Q: The target is the chloroplastic 20 kDa chaperonin from Sporadotrichida.

Target sequence: MLHFKRLAPLANRVLVRKAEPLQKTKGGIIIADVAKHEQFFGEVVQTGPGLLLNNGVFRENVVKVGQTVLLPGYSGQKIKLADENEYYLYRDDDVIGVLEDPAKI

Starting minibinder: SNRNMVAANLVLKRDGKERKVTLLLWRKEGRSALYLYEQDTGEITARPAELTEEGAREAMRKALAPYEGVTEKDIADLAKALIEAIN

Predicted complex (target, then binder):
């Protein structure tokens, strides 16, 4: 089966690569059960154009490719691309925020 | 190869309650930081962190100070693992 090399998100969708958590087995560092923890951080790898609202106004997506984002507490739609990486689709307006360098704040 | 971020998912105690905590070691454009996100409360903190075991340990010690039962050995082990994963 062929995987797509790229995905162009439609409408208000954003494609995110989540931060990979440390995985450790018995005898390692103290790590919670990874399967029970949602991953809340990711990098935006593709973004859709936006959403045509009911009043006819076009609302562009706010997040931009390359930004690091805080995600909501649910899993987005999982997508595996040809590079064997797992990506997740979220709605632009469900992304909680964009992380910035704390030294600049 | 190098990564821009790596996370550790922890279950820690604070004020006698279990808290789901994510530590994120992050870099972008020559800068680096440690984020802490507490899922149960939505609290997020951030501080600069050098991408060395010592820099990560210093940042983690400050970030994890409110939590109970976190030893210097725990911090050293986490810092080593995060630094190895991001480099």
């Amino acid at each position: 089966m062929l995987h797509f090399k790229r995905l162009a998100p439609l409408a208000n969708r954003v494609l995110v690569r989540k931060a990979e958590p440390l995985q450790k087995t018995k005898g390692g560092i103290i790590i919670a059960d990874v399967a029970k923890h949602e991953q809340f951080f990711g990098e935006v790898v593709q973004t859709g154009p936006g959403l045509l609202l009911n009043n006819g106004v076009f609302r562009e997506n706010v997040v931009k490719v390359g930004q690091t984002v805080l995600l909501p507490g649910y899993s987005g739609q999982k997508i595996k691309l040809a590079d064997e990486n797992e990506y997740y689709l979220y709605r632009d307006d469900d992304v909680i925020g964009v992380l910035e360098d704390p030294a600049k704040i | 190869s190098n990564r821009n971020m790596v996370a550790a998912n922890l279950v820690l105690k604070r004020d006698g309650k279990e808290r789901k905590v994510t530590l994120l070691l992050w870099r972008k454009e020559g800068r680096s930081a440690l984020y802490l996100y507490e899922q149960d409360t939505g609290e997020i903190t951030a501080r600069p962190a050098e991408l060395t075991e010592e820099g990560a340990r210093e940042a983690m010690r400050k970030a994890l100070a409110p939590y109970e039962g976190v030893t210097e050995k725990d911090i050293a082990d986490l810092a080593k693992a995060l630094i190895e994963a991001i480099n």

Every structure and binding effect here is computed, not measured.

Round 1 changes binder valine 6 to histidine, leucine 24 to valine and alanine 46 to tyrosine. On the target, Val6 grazes Glu20 and Leu22, Leu24 meets Phe41, and Ala46 meets Pro102. How does affinity respond?

A: Predicted affinity decreases, so the start remains the baseline. Tyr46 hydrogen-bonds to target Glu100 and His6 rests against Glu20, but binder Trp26 loses its packing against Thr68, which may offset these gains.

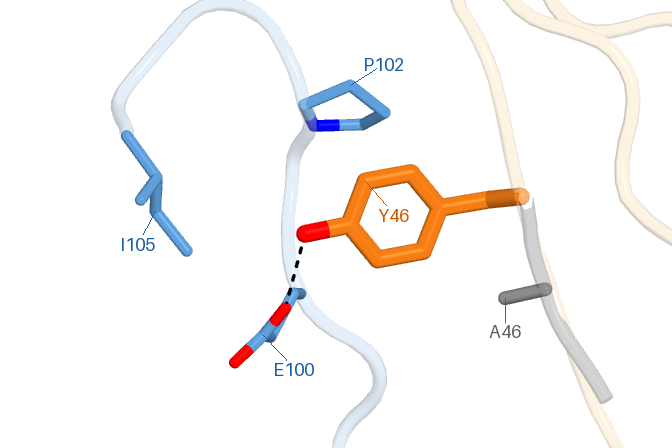
Alanine 46 to tyrosine beside target Glu100 and Pro102, with the old side chain gray, the new orange and target residues blue. Here and below, any dashes link polar atoms that lie close in one sampled model; the text follows the consensus of the predictions, so the two can differ.

Q: Round 2 changes serine 32 to alanine, tyrosine 35 to glycine and aspartate 74 to methionine. Only Tyr35 has steady target partners, Leu99 and Glu100. Would binding strengthen?

A: Yes, it is predicted to, and this becomes the baseline. Gly35 loses both partners, but Met74 reaches target Ile29, and binder Trp26 gains Leu99, Pro102 and Ile105. Added nonpolar packing may be responsible.

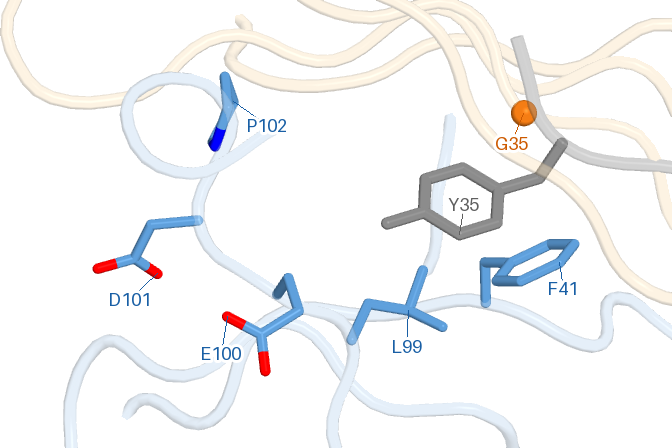
Tyrosine 35 to glycine near target Leu99 and Glu100.

Q: Round 3 changes tyrosine 37 to leucine, methionine 74 to aspartate and leucine 82 to arginine. Tyr37 contacts target Phe40, Phe41 and Leu70; Met74 meets Ile29, and Leu82 meets Leu22. True or false: binding weakens.

A: True, predicted binding is far weaker. Leu37 misses target Phe40 and Leu70. Asp74 and Arg82 hydrogen-bond to target backbone, but their charges probably suit Ile29 and Leu22 poorly.

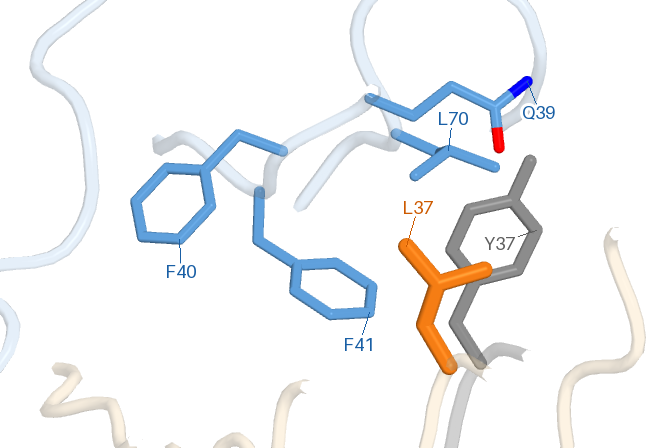
Tyrosine 37 to leucine near target Phe40, Phe41 and Leu70.

Q: Round 4 changes arginine 3 to histidine, methionine 5 to phenylalanine and alanine 32 to threonine. Arg3 and Met5 contact target Glu20, Met5 also meets Ala19, Gly42, Glu43 and Thr68, and Ala32 grazes Pro102. Is this variant predicted better?

A: No, far worse. No reliable binding arrangement emerges, so contacts cannot explain why.

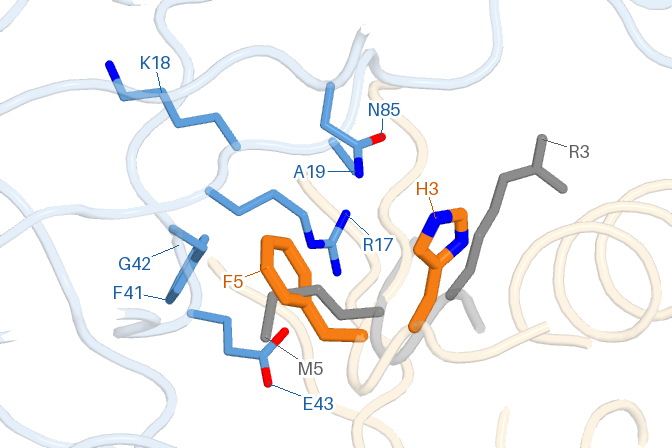
Methionine 5 to phenylalanine and arginine 3 to histidine near target Ala19 and Glu43.

Q: Round 5 changes alanine 7 to proline, alanine 32 to threonine and aspartate 77 to glutamate. Ala7 pairs backbones with target Glu20 and Leu22; Ala32 grazes Pro102, and Asp77 brushes Gly27 and Ile29. What happens to affinity?

A: Computed affinity falls. Pro7 nestles against target Ala19 through Pro21 but loses the Glu20 hydrogen bond, probably because proline has no amide hydrogen to donate.

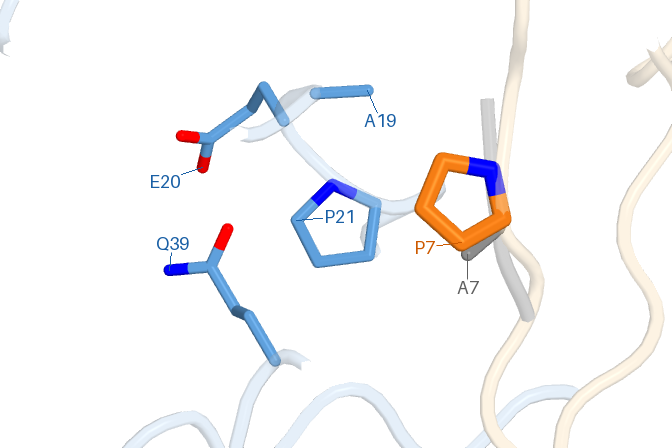
Alanine 7 to proline near target Glu20 and Pro21.

Q: Round 6 changes methionine 5 to tryptophan, lysine 73 to histidine and alanine 81 to phenylalanine. Met5 lies by target Ala19 and Thr68, Lys73 grazes Gly27, and Ala81 meets Leu22. Would binding strengthen?

A: No, it is predicted to weaken greatly, with no dependable placement. The aromatic rings may be too bulky.

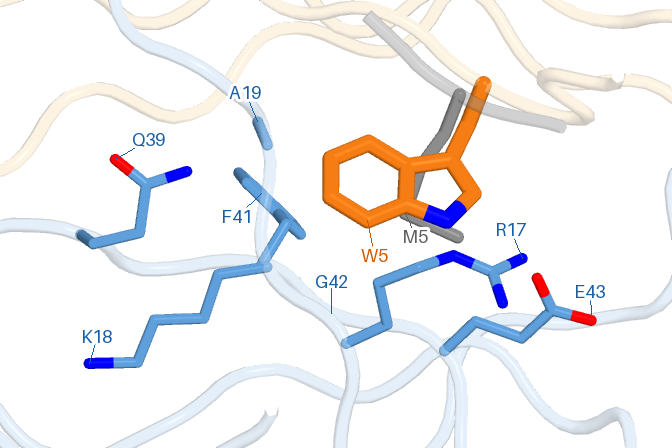
Methionine 5 to tryptophan near target Ala19 and Gly42.

Q: Round 7 changes valine 6 to isoleucine, alanine 33 to threonine and arginine 47 to leucine. Val6 brushes target Ala19 and Glu20, Ala33 meets Pro102, and Arg47 grazes Ile105. True or false: binding weakens.

A: True, and sharply in the prediction. Ile6 packs against target Glu20 and Leu22, but binder Trp26 loses Pro102 and Ile105, perhaps displaced by the branched Thr33.

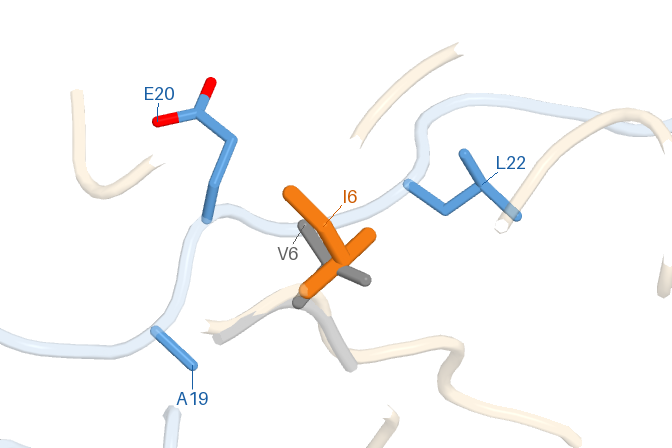
Valine 6 to isoleucine near target Glu20 and Leu22.

Q: Round 8 changes lysine 20 to glutamate, glycine 35 to tyrosine and isoleucine 44 to leucine. Lys20 grazes target His37, Gly35 has no steady partner, and Ile44 meets Phe41. Is this predicted better?

A: Yes, and it becomes the baseline. Binder Glu20 and Leu44 keep their predecessors' partners, while Tyr35 again packs against target Leu99 and hydrogen-bonds to Glu100's backbone. That plausibly helps, though no mutation is isolated.

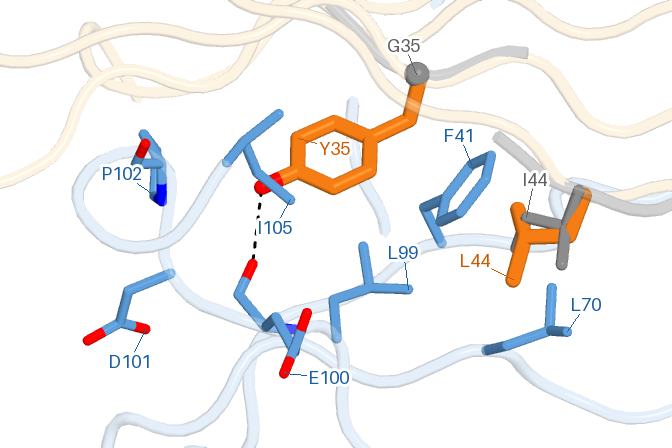
Isoleucine 44 to leucine and glycine 35 to tyrosine near target Phe41, Leu99 and Glu100.

Q: Round 9 changes alanine 7 to proline, lysine 28 to arginine and alanine 32 to threonine. Ala7 pairs with target Glu20 and Leu22, Lys28 salt-bridges Asp101, and Ala32 grazes Pro102. How does affinity respond?

A: Predicted affinity drops steeply. Arg28 trades the salt bridge for a hydrogen bond to target Gly66, and Pro7 again loses the Glu20 bond. Both losses likely contribute.

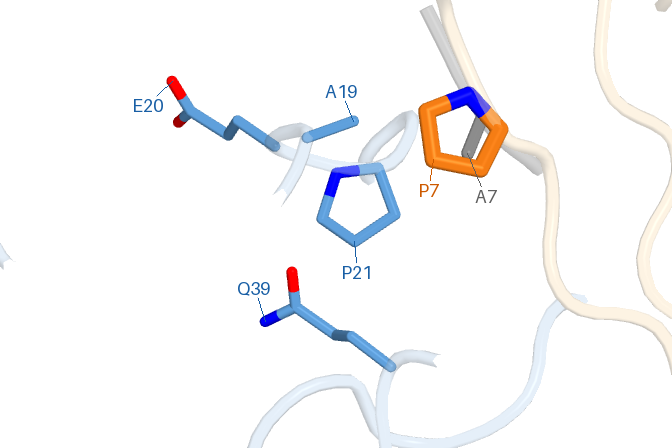
Alanine 7 to proline beside target Ala19 and Glu20.

Q: Round 10 changes asparagine 9 to serine, alanine 33 to threonine and methionine 74 to asparagine. Asn9 hydrogen-bonds to target Ala32 and Gln39, Ala33 meets Pro102 and Ile105, and Met74 meets Ile29. Would binding strengthen?

A: No, modelled binding is far weaker and the placement uncertain. Serine may be too short for target Gln39, and asparagine too polar for Ile29.

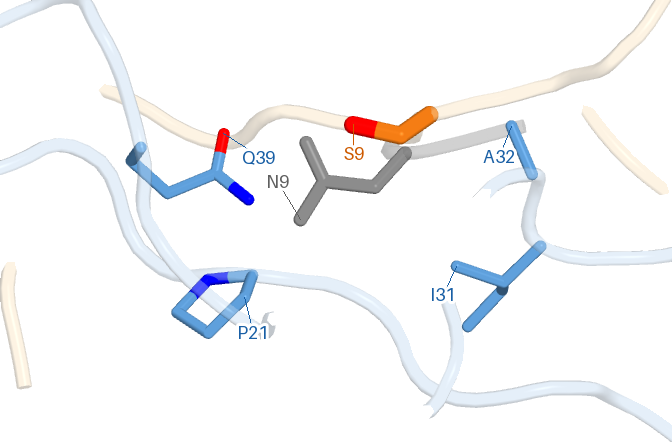
Asparagine 9 to serine near target Ala32 and Gln39.

Q: Round 11 changes glutamine 39 to asparagine, arginine 47 to tyrosine and aspartate 77 to tryptophan. Binder Gln39 meets target Phe40, Arg47 grazes Ile105, and Asp77 hydrogen-bonds to Gly27. True or false: binding weakens.

A: True, it is predicted much weaker. Trp77 reaches target Thr25 but forfeits the hydrogen bond, and binder Trp26 leaves Leu99 and Pro102, probably a poor exchange.

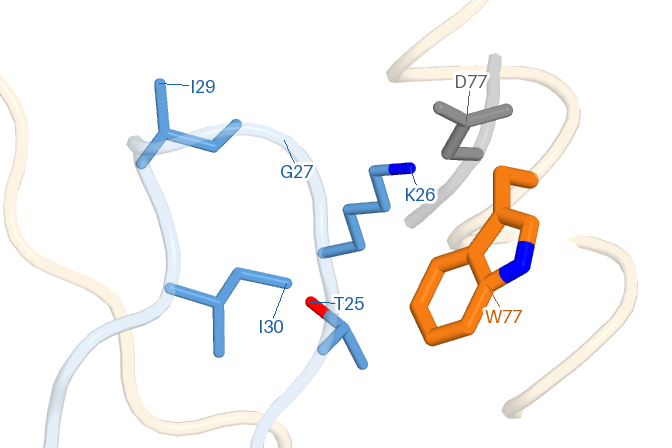
Aspartate 77 to tryptophan near target Thr25 and Gly27.

Q: Round 12 changes valine 6 to tyrosine, glutamate 20 to aspartate and leucine 78 to phenylalanine. Val6 meets target Leu22, binder Glu20 grazes His37, and Leu78 brushes Leu22 and Ile29. Is this predicted better?

A: No, worse. Tyr6 shifts to target Glu20, and Phe78 has no steady partner. Binder Asn9 loses its bond to target Ala32 and Met74 leaves Ile29, suggesting the rings disturb neighboring contacts.

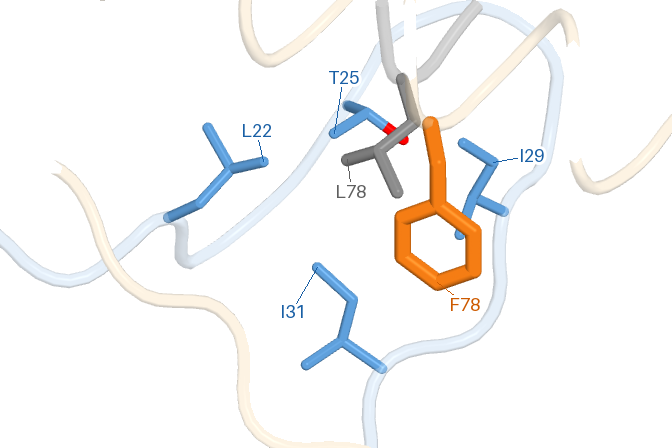
Leucine 78 to phenylalanine near target Leu22 and Ile29.

Q: Round 13 changes glutamate 20 to leucine, proline 48 to leucine and aspartate 77 to alanine. The originals respectively graze target His37, meet Ile105 and hydrogen-bond to Gly27. What happens to affinity?

A: Expected affinity decreases. The leucines contact target His37 and Ile105, but Ala77 loses the hydrogen bond, and binder Ala33 and Ala46 leave Ile105. These losses may dominate.

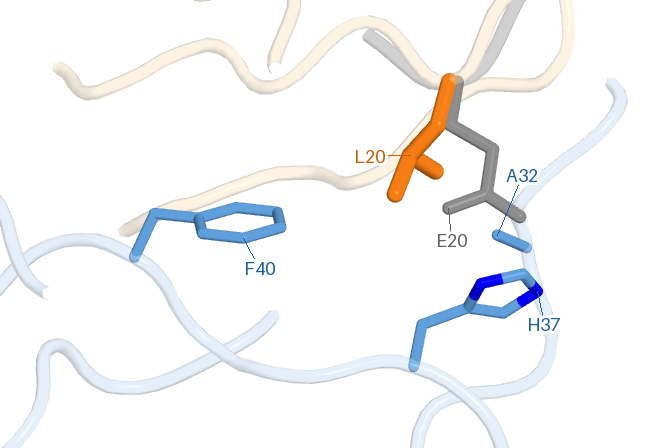
Glutamate 20 to leucine near target His37.

Q: Round 14 changes lysine 13 to arginine, alanine 32 to serine and arginine 47 to threonine. Lys13 has no steady partner; the others graze target Pro102 and Ile105, respectively. Would binding strengthen?

A: No, predicted binding weakens greatly. No new residue holds a target contact. The cause may be indirect, since binder Trp26 loses target Leu99 and Lys28 loses its salt bridge.

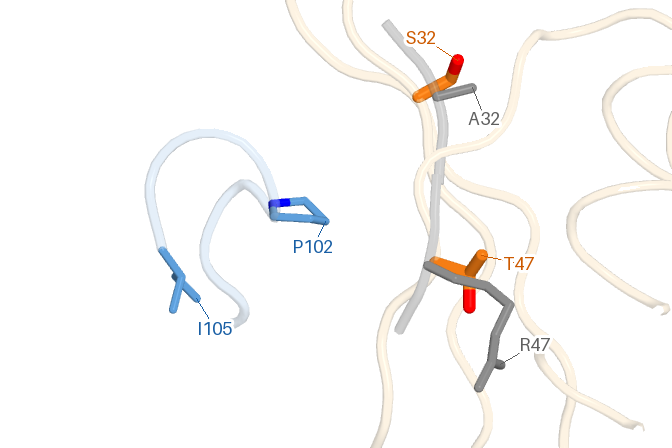
Alanine 32 to serine and arginine 47 to threonine near target Pro102 and Ile105.

Q: Round 15 changes leucine 24 to phenylalanine, glutamine 39 to methionine and proline 48 to lysine. The originals meet target Phe41, Phe40 and Ile105, respectively. True or false: binding weakens.

A: True, according to the prediction. Those contacts persist, and Phe24 adds target Ala19, Thr68 and Leu99, though binder Ala33 loses Ile105. The contacts offer no clear explanation.

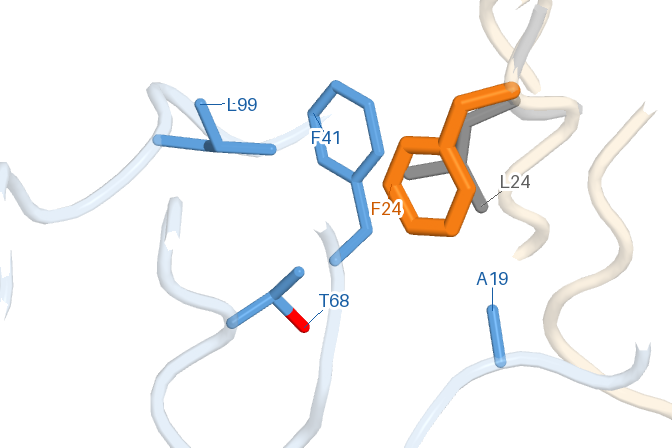
Leucine 24 to phenylalanine near target Phe41, Thr68 and Leu99.

Q: Round 16 changes valine 11 to isoleucine, lysine 28 to glycine and leucine 44 to isoleucine. Val11 grazes target Ile30, Lys28 contacts Asp101 and Pro102, and Leu44 meets Phe41. Is this predicted better?

A: No, far worse. The isoleucines' contacts change little, but Gly28 has no steady partner. Binder Arg31 takes over the salt bridge, yet Trp26 loses target Leu99 and Pro102, perhaps because glycine loosens their shared strand.

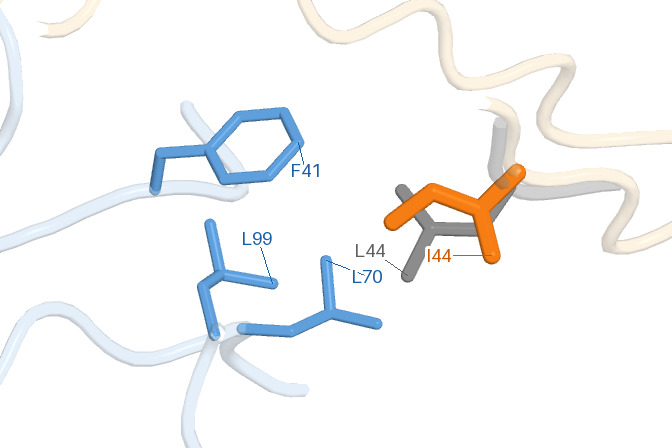
Leucine 44 to isoleucine near target Phe41.

Q: Which design is best overall?

A: Round 8's, predicted to bind far better than the start, with a confidently modelled interface. It carries lysine 20 to glutamate, serine 32 to alanine, isoleucine 44 to leucine and aspartate 74 to methionine.

Final sequence: SNRNMVAANLVLKRDGKEREVTLLLWRKEGRAALYLYEQDTGELTARPAELTEEGAREAMRKALAPYEGVTEKMIADLAKALIEAIN

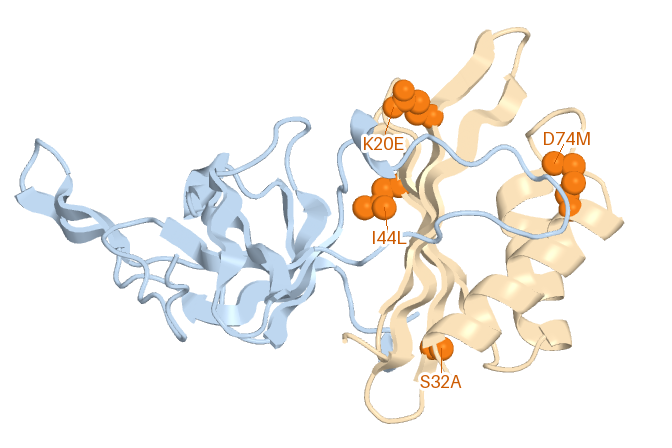
The final complex, target pale blue and binder pale orange, with changed side chains as orange spheres.

Q: What does this target want from a binder?

A: The predictions favor a strand whose Ala7 and Asn9 pair with target backbone, surrounded by nonpolar packing: Leu24, Tyr37 and Leu44 on target Phe41, Met74 on Ile29, and Ala81 and Leu82 on Leu22. They also favor aromatic Trp26 and Tyr35, with a small Ala33, along target Leu99 to Ile105, plus Lys28 opposite Asp101 and Asp77 beside Gly27's backbone.

They disfavor proline at binder position 7, aromatics at 5, threonine at 32 or 33, polar residues at 74, and changes that pull Trp26 off target Leu99 or Pro102. Because the mutations come in groups, each preference remains an inference.